A tryptophan on one helix of the response regulator protein TmoT, from Pseudovibrio, is the most distinctive residue of the site considered here. Leucines, a threonine and an arginine accompany it, and a loop and a strand lie nearby. The binder is a nanobody. Everything said here about structures and binding comes from computational prediction, with nothing measured.

The target sequence, possibly one domain of the protein, is: MIYIVEDDVSVRDAIARMFESLDLSCAAFADGESFLADASPRLEDTVFVDLHLPGLAGSDLIEKVAALDEAPQIVAISGQPLWKITRELPKMNATPIVRKPLKEQDLLTYV

The starting nanobody is: QVQLQESGGGLVQAGGSLRLSCAASGNSISNYDIGWYRQAPGKEREFVAAIDTDGTTHYADSVKGRFTISRDNAKNTVYLQMNSLKPEDTAVYYCASILRGYWGQGTQVTVSS

Here is the predicted structure of the unmutated complex.
């Protein structure tokens, strides 16, 4: 199962449609709160989390999901330029990052 | 997958130089934005220097003018040349793929006064 947490509806729809065209199950959420309420991610799953979310910050969502007993693979999405990501990397503790604008090949690396 | 292995650490007198190496295996180093990070005793891990896939370099203010990051694709290795070393440069140095979450195991650098 693939999960996407992204507040931009057109980005969410584009990603979900791309995975569906490849016969991959995808569930999309607009914020961290709805993801935590409705999703049940498992060890075999992948969760893409935009770091810039309304409400619960993406970094806090990542921390919560990583604390699950059988945590899924977590991949951060960032719209920040590389130099900012580079300086903030120690906070991410080995979480891989995909940069915006999102490319199919970058997302498929983790699926 | 890529695996990163640091080497070249050691004990050096203040004002001296060291060159650290970050050797990649399993994939080409040229496909990754590579950074050097360090962690001193009792401190959090901090950014030192980075080199992008296009060759652009970045440095922390504390090391600018003293450290130089470079990449040798033929040797599948990223280097950190550290000149004019100070006791405050003492740390474990890690190399990492900035976007992929791969980290080396670290190499100790100790600068004595």
């Amino acid at each position: 199962m693939i999960y996407i947490v992204e507040d931009d509806v057109s980005v969410r729809d584009a990603i979900a449609r791309m995975f569906e065209s490849l016969d991959l199950s995808c569930a999309a959420f607009a914020d961290g709160e709805s993801f935590l309420a409705d999703a049940s991610p498992r060890l075999e799953d992948t969760v893409f989390v935009d770091l810039h979310l309304p409400g619960l910050a993406g970094s806090d969502l990542i921390e919560k999901v990583a604390a699950l007993d059988e945590a899924p693979q977590i991949v951060a999405i960032s719209g920040q330029p590389l130099w900012k990501i580079t300086r903030e990397l120690p906070k991410m503790n080995a979480t891989p990052i995909v940069r915006k604008p999102l490319k199919e090949q970058d997302l498929l690396t983790y699926v | 997958q890529v695996q990163l292995q640091e080497s070249g650490g050691g004990l050096v007198q203040a004002g001296g130089s060291l060159r650290l190496s970050c050797a990649a295996s399993g994939n080409s180093i040229s496909n990754y934005d590579i950074g050097w990070y360090r962690q001193a005793p009792g401190k959090e891990r901090e950014f030192v220097a980075a080199i992008d896939t296009d060759g652009t370099t970045h440095y922390a203010d504390s090391v600018k003018g003293r450290f130089t990051i470079s990449r040798d694709n033929a040797k599948n290795t990223v280097y950190l040349q550290m000149n004019s070393l100070k006791p405050e440069d003492t740390a474990v140095y890690y190399c990492a793929s900035i976007l992929r979450g791969y980290w080396g195991q670290g190499t100790q650098v100790t600068v004595s006064s």

Residues are numbered sequentially along each chain, without an antibody numbering scheme. In the starting model, the binder's D33 in CDR1 and D52 in CDR2 rest against target L82. Framework residues Y37, F47 and W103 cover target T86, R87, L89, P90 and A94, with Y37 hydrogen bonding to the T86 backbone. From CDR3, I98 lies on the target helix and L99 reaches the strand. Each step mutates the best design so far and is compared with it.

What does Y59→K/R100→K do to the starting design? It ranks lower. Before the change, binder Y59 in CDR2 makes a backbone hydrogen bond to target R87, and R100 in CDR3 grazes target P96, T109 and Y110. The double lysine variant cannot be placed reliably on the target, so its contacts are unknown, and neither mutation can be blamed alone. The starting design stays.

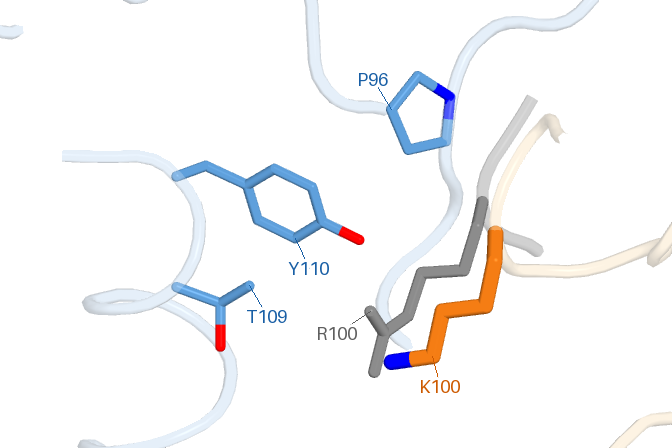
R100→K near target P96, T109 and Y110, with the old side chain gray, the new one orange and target residues blue. In every panel, a dashed line is a polar contact in that particular model; the discussion ignores those that don't recur across predictions.

How does D52→E/H58→M fare in CDR2? The pair comes out ahead in the prediction. Binder E52 lies against target L82, as the aspartate did. Where H58 only brushed target W83, M58 packs against both W83 and T86. A flexible, nonpolar methionine plausibly suits the tryptophan ring and the threonine methyl group, though this step does not separate the mutations. Both are carried forward.

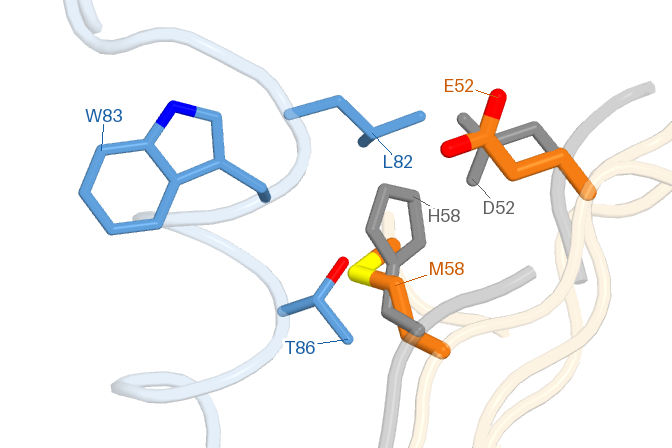
H58→M and D52→E with target L82, W83 and T86.

What follows from E52→L/R100→W? Predicted binding is about the same. Binder L52 keeps the contact with target L82, and W100 settles against target T109 and Y110, which the arginine hardly reached. More hydrophobic surface brings no net gain here, whether because both mutations are neutral or because they cancel. Neither is kept.

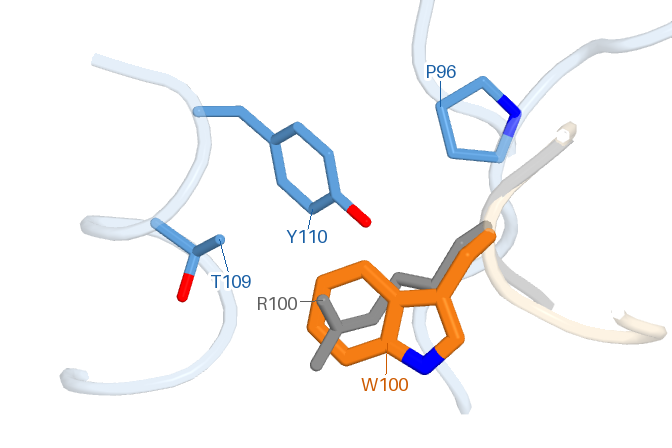
R100→W beside target P96, T109 and Y110.

Where does I98→S/G101→L, in CDR3, leave the design? It is a far poorer predicted binder. Binder I98 had rested on target T86, and G101 had skimmed target A94, T95 and P96. No dependable pose emerges for the variant. Serine gives up nonpolar bulk and leucine adds it where there was no side chain, so either could be responsible. The pair is dropped.

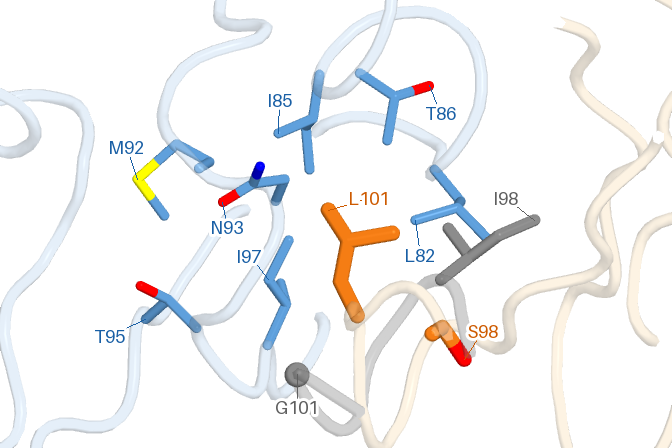
G101→L and I98→S among target L82, I85, T86, M92, N93, T95 and I97.

What about I98→F alone? This ranks far lower. The phenylalanine extends the binder's contact from target T86 to L82 and L89, and M58 also reaches L82. However, binder R45 loses target P90, L99 loses I85, and Y59 loses its backbone hydrogen bond to R87. The ring seems to shift the rest of the interface to make room for itself. I98 stays.

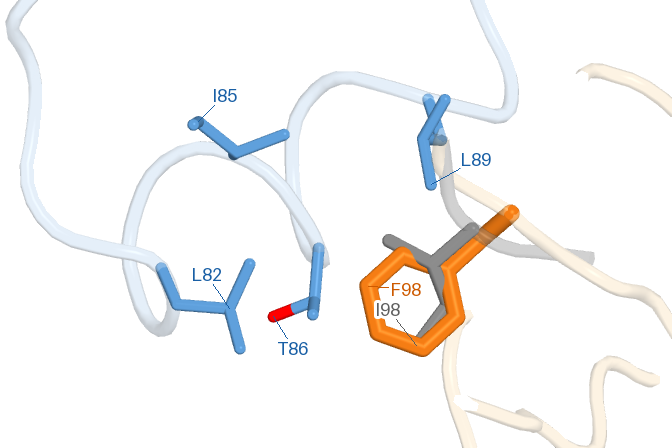
I98→F with target L82, I85, T86 and L89.

How does R100→H compare? Predicted binding is weaker. Binder R100 lightly touches target P96, T109 and Y110, while histidine grazes only P96 and Y110. Arginine's reach or charge may help, but such faint contacts explain little. R100 is retained.

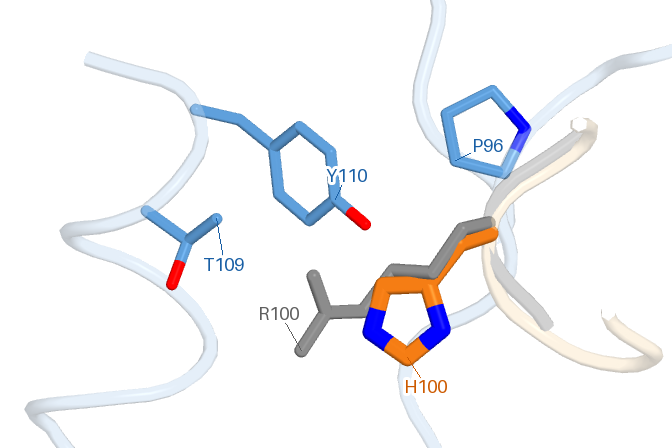
R100→H near target P96, T109 and Y110.

What is the effect of Y59→R? The result is a better predicted binder. Either residue at this CDR2 position makes the backbone hydrogen bond to target R87, and no new contact accounts for the gain. Positive charge is not an established explanation, since lysine here was part of a pair that ranked lower. R59 joins the best design so far.

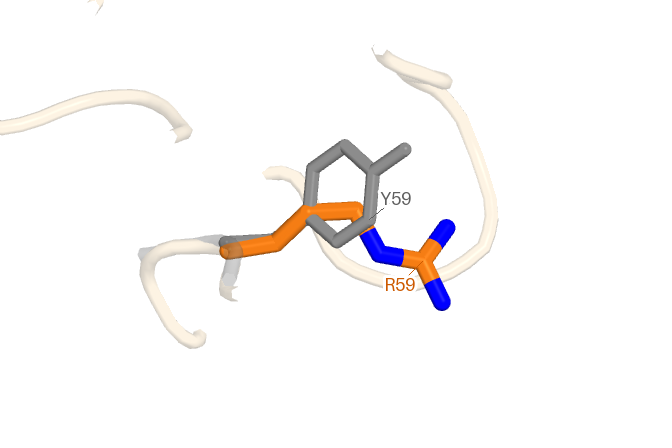
Y59→R, with no target residue close enough to be drawn.

And R59→F at the same position? It comes out behind in the prediction. The binder's backbone bond to target R87 persists, so the contacts again leave the difference unexplained. Arginine now outranks both aromatic residues tried here, and it stays.

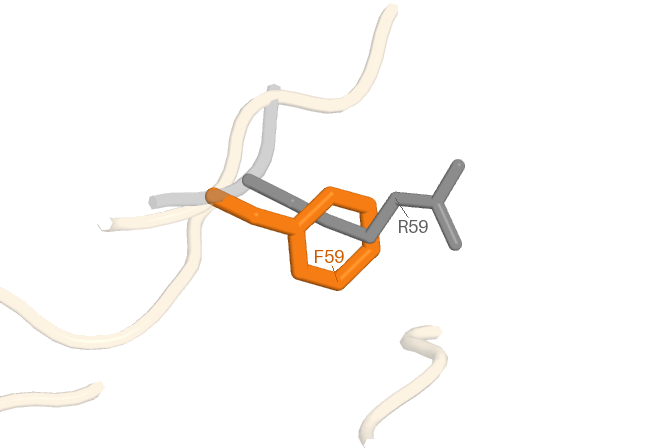
R59→F, with no target residue near enough to appear.

What happens with M58→F/G101→L? Predicted binding is much weaker. Binder F58 adds target L82 to the W83 and T86 that methionine covered. L101 packs against target L89, A94 and T95, where glycine only brushed A94 and P96. Binder D33 and I98 gain contact with L82, while W103 loses A94. Added packing evidently need not mean a better fit. Both variants containing L101 rank far lower, which casts suspicion on it, but it is never tested alone. Neither mutation is kept.

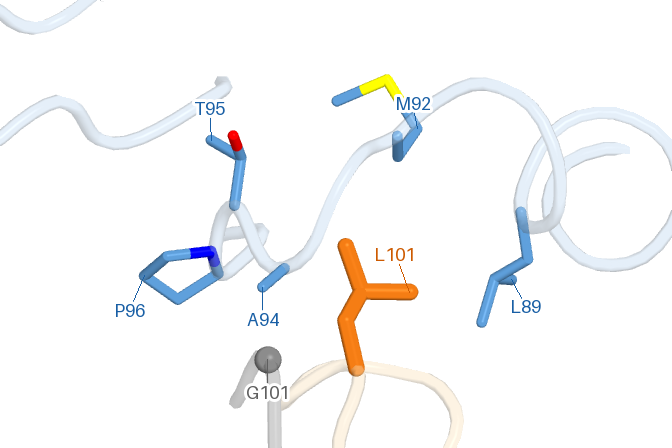
G101→L beside target L89, M92, A94, T95 and P96.

What does L99→G do in CDR3? The design ranks far lower. Binder L99 nestles among target L82, I85, I97 and R99, and its backbone hydrogen bonds to the backbone of I97. With glycine, the prediction finds no trustworthy pose. Removing the side chain probably empties this largely hydrophobic patch and loosens the loop. Leucine stays.

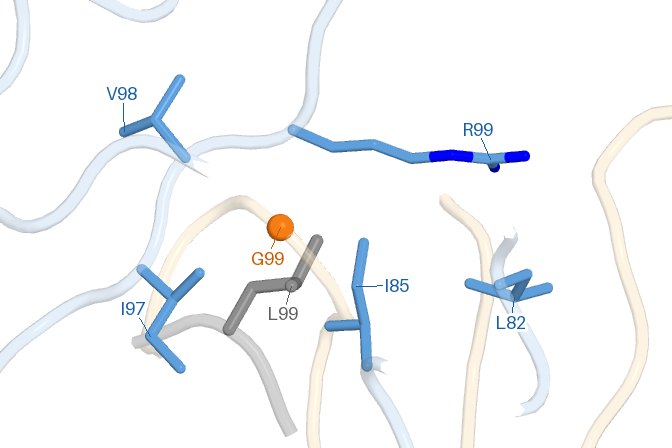
L99→G with target L82, I85, I97, V98 and R99.

How does L99→D fare? It falls far behind in the prediction, again without a reliable pose. Aspartate is close to leucine in shape and could in principle pair with target R99. It would also put a charge against target L82, I85 and I97, a likely greater cost. It is discarded.

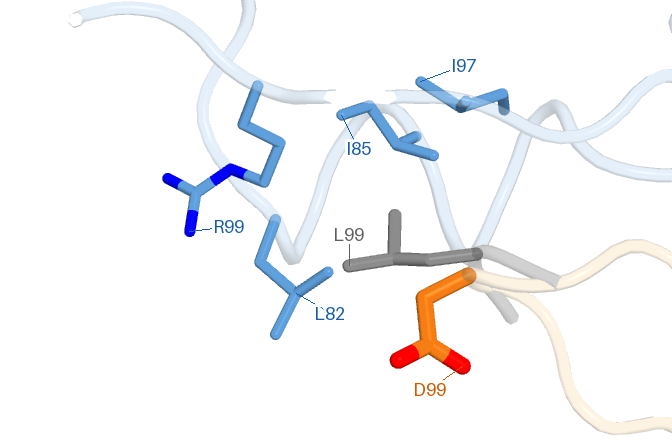
L99→D, laid onto the earlier design's pose, with target L82, I85, I97 and R99.

What of the opposite charge, L99→R? This too is a much poorer predicted binder, and its placement is uncertain. An arginine on the binder would bring a long, charged group to the same nonpolar patch, next to the target's own R99. Burial and repulsion may both count against it, and it is not kept.

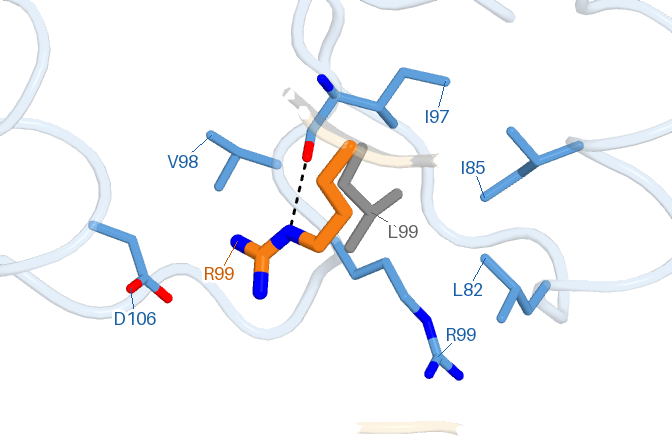
Binder L99→R with target L82, I85, I97, V98, R99 and D106.

How does an aromatic residue, L99→Y, compare? Predicted binding is far weaker. Tyrosine preserves leucine's contacts, including the backbone bond to target I97. Around it, though, binder M58 and I98 leave target T86 and pick up L82, and F47 loses R87. The larger ring appears to displace the binder along the helix. Together, these steps suggest that position 99 needs leucine's size as well as its hydrophobicity, and L99 remains.

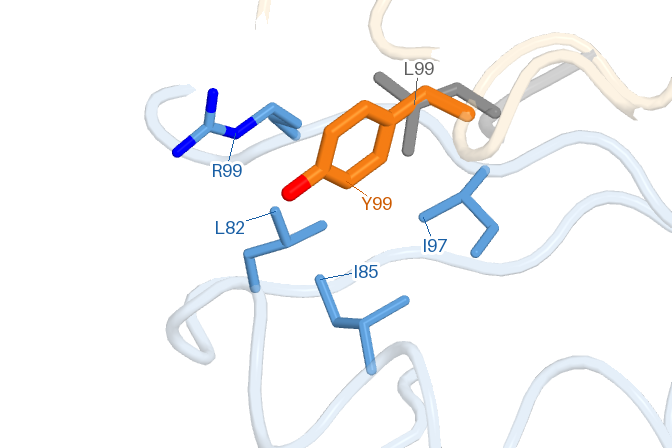
L99→Y with target L82, I85, I97 and R99.

What does the reversion E52→D show? It ranks lower. Binder E52 packs against target L82, whereas the shorter aspartate now scarcely reaches it. The charge is unchanged, so length is the likely difference, consistent with leucine also making this contact. Glutamate thus contributes in the present design, and it stays.

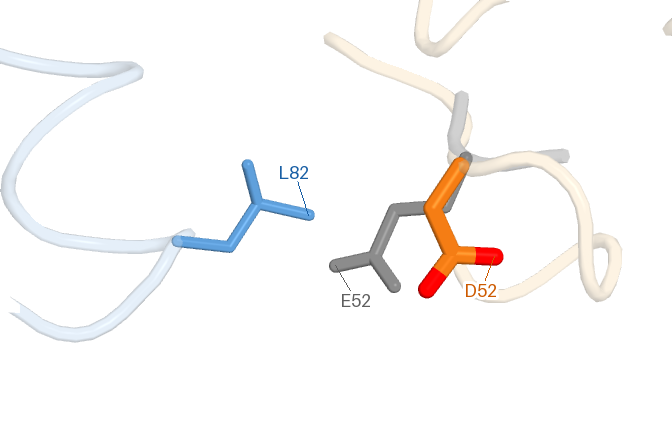
E52→D beside target L82.

What comes of G101→H in CDR3? Predicted binding is stronger. Glycine merely skimmed target A94 and P96. Histidine hydrogen bonds to the target backbone at L89, N93 and T95, and packs against L89, M92, A94 and T95. Elsewhere, binder D33 gains target L82, R100 gains Y110, and W103 trades A94 for P90. A flat, polar ring can fill space while satisfying exposed backbone groups, which leucine's side chain cannot do, and this may explain the gain. H101 is carried forward.

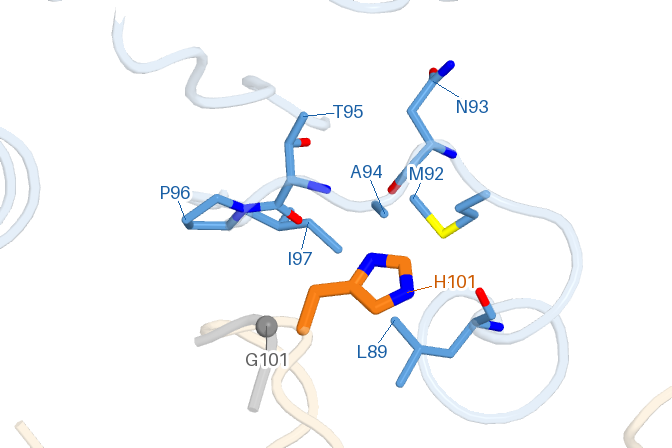
G101→H with target L89, M92, N93, A94, T95, P96 and I97.

What does D33→R do in CDR1? It comes out far behind in the prediction. Binder D33 rests on target L82, and the arginine variant has no dependable pose. The longer side chain may crowd L82, or its charge may be repelled by nearby target R99. D33 is retained.

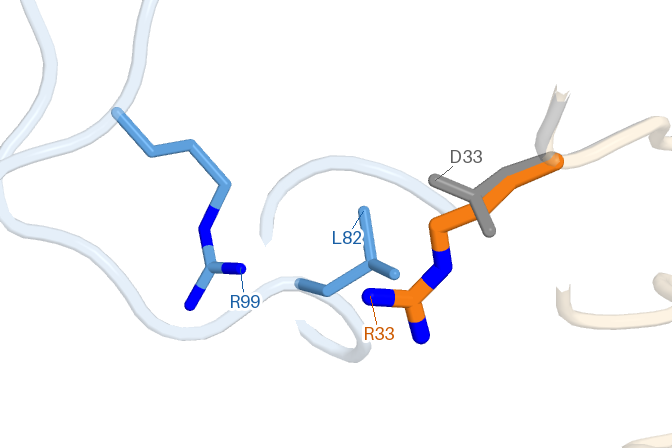
D33→R, laid onto the earlier design's pose, with target L82 and R99.

The best design overall carries D52→E/H58→M/Y59→R/G101→H. It ranks far higher than the start, and its interface is predicted with confidence.

Its sequence is: QVQLQESGGGLVQAGGSLRLSCAASGNSISNYDIGWYRQAPGKEREFVAAIETDGTTMRADSVKGRFTISRDNAKNTVYLQMNSLKPEDTAVYYCASILRHYWGQGTQVTVSS

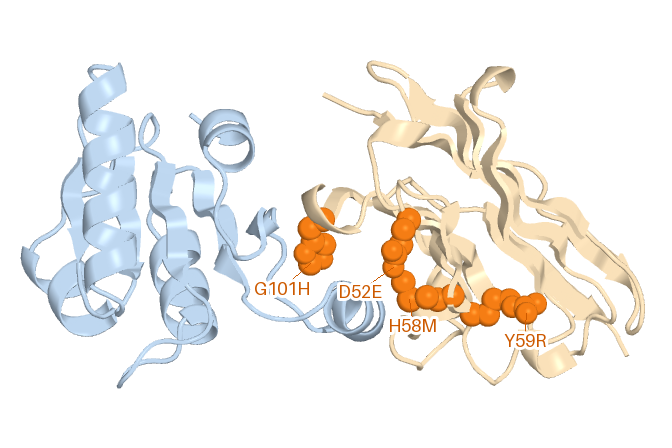
The whole final complex, with the target pale blue, the binder pale orange and the side chains that differ from the start as orange spheres.

Against this target, the predictions favor closely fitted aliphatic side chains in CDR3: leucine at binder position 99, among target L82, I85, I97 and R99, and isoleucine at 98, on target T86 and L89. They favor histidine at 101, where the target loop offers backbone hydrogen bonds. In CDR2, the preferred combination is glutamate at 52, long enough to reach target L82, methionine at 58 over target W83 and T86, and arginine at 59, for reasons the contacts do not reveal. Binder D33 stays on target L82 and R100 hydrogen bonds to target Y110, while the unmutated framework residues Y37, R45, F47 and W103 cover the helix from T86 to P90.

The predictions argue against aromatic rings at binder positions 98 and 99, glycine or a charge at 99, histidine at 100, arginine at 33 and, less certainly, leucine at 101. They also counsel against adding bulk just to touch more of the target, especially when it costs contacts the binder already makes.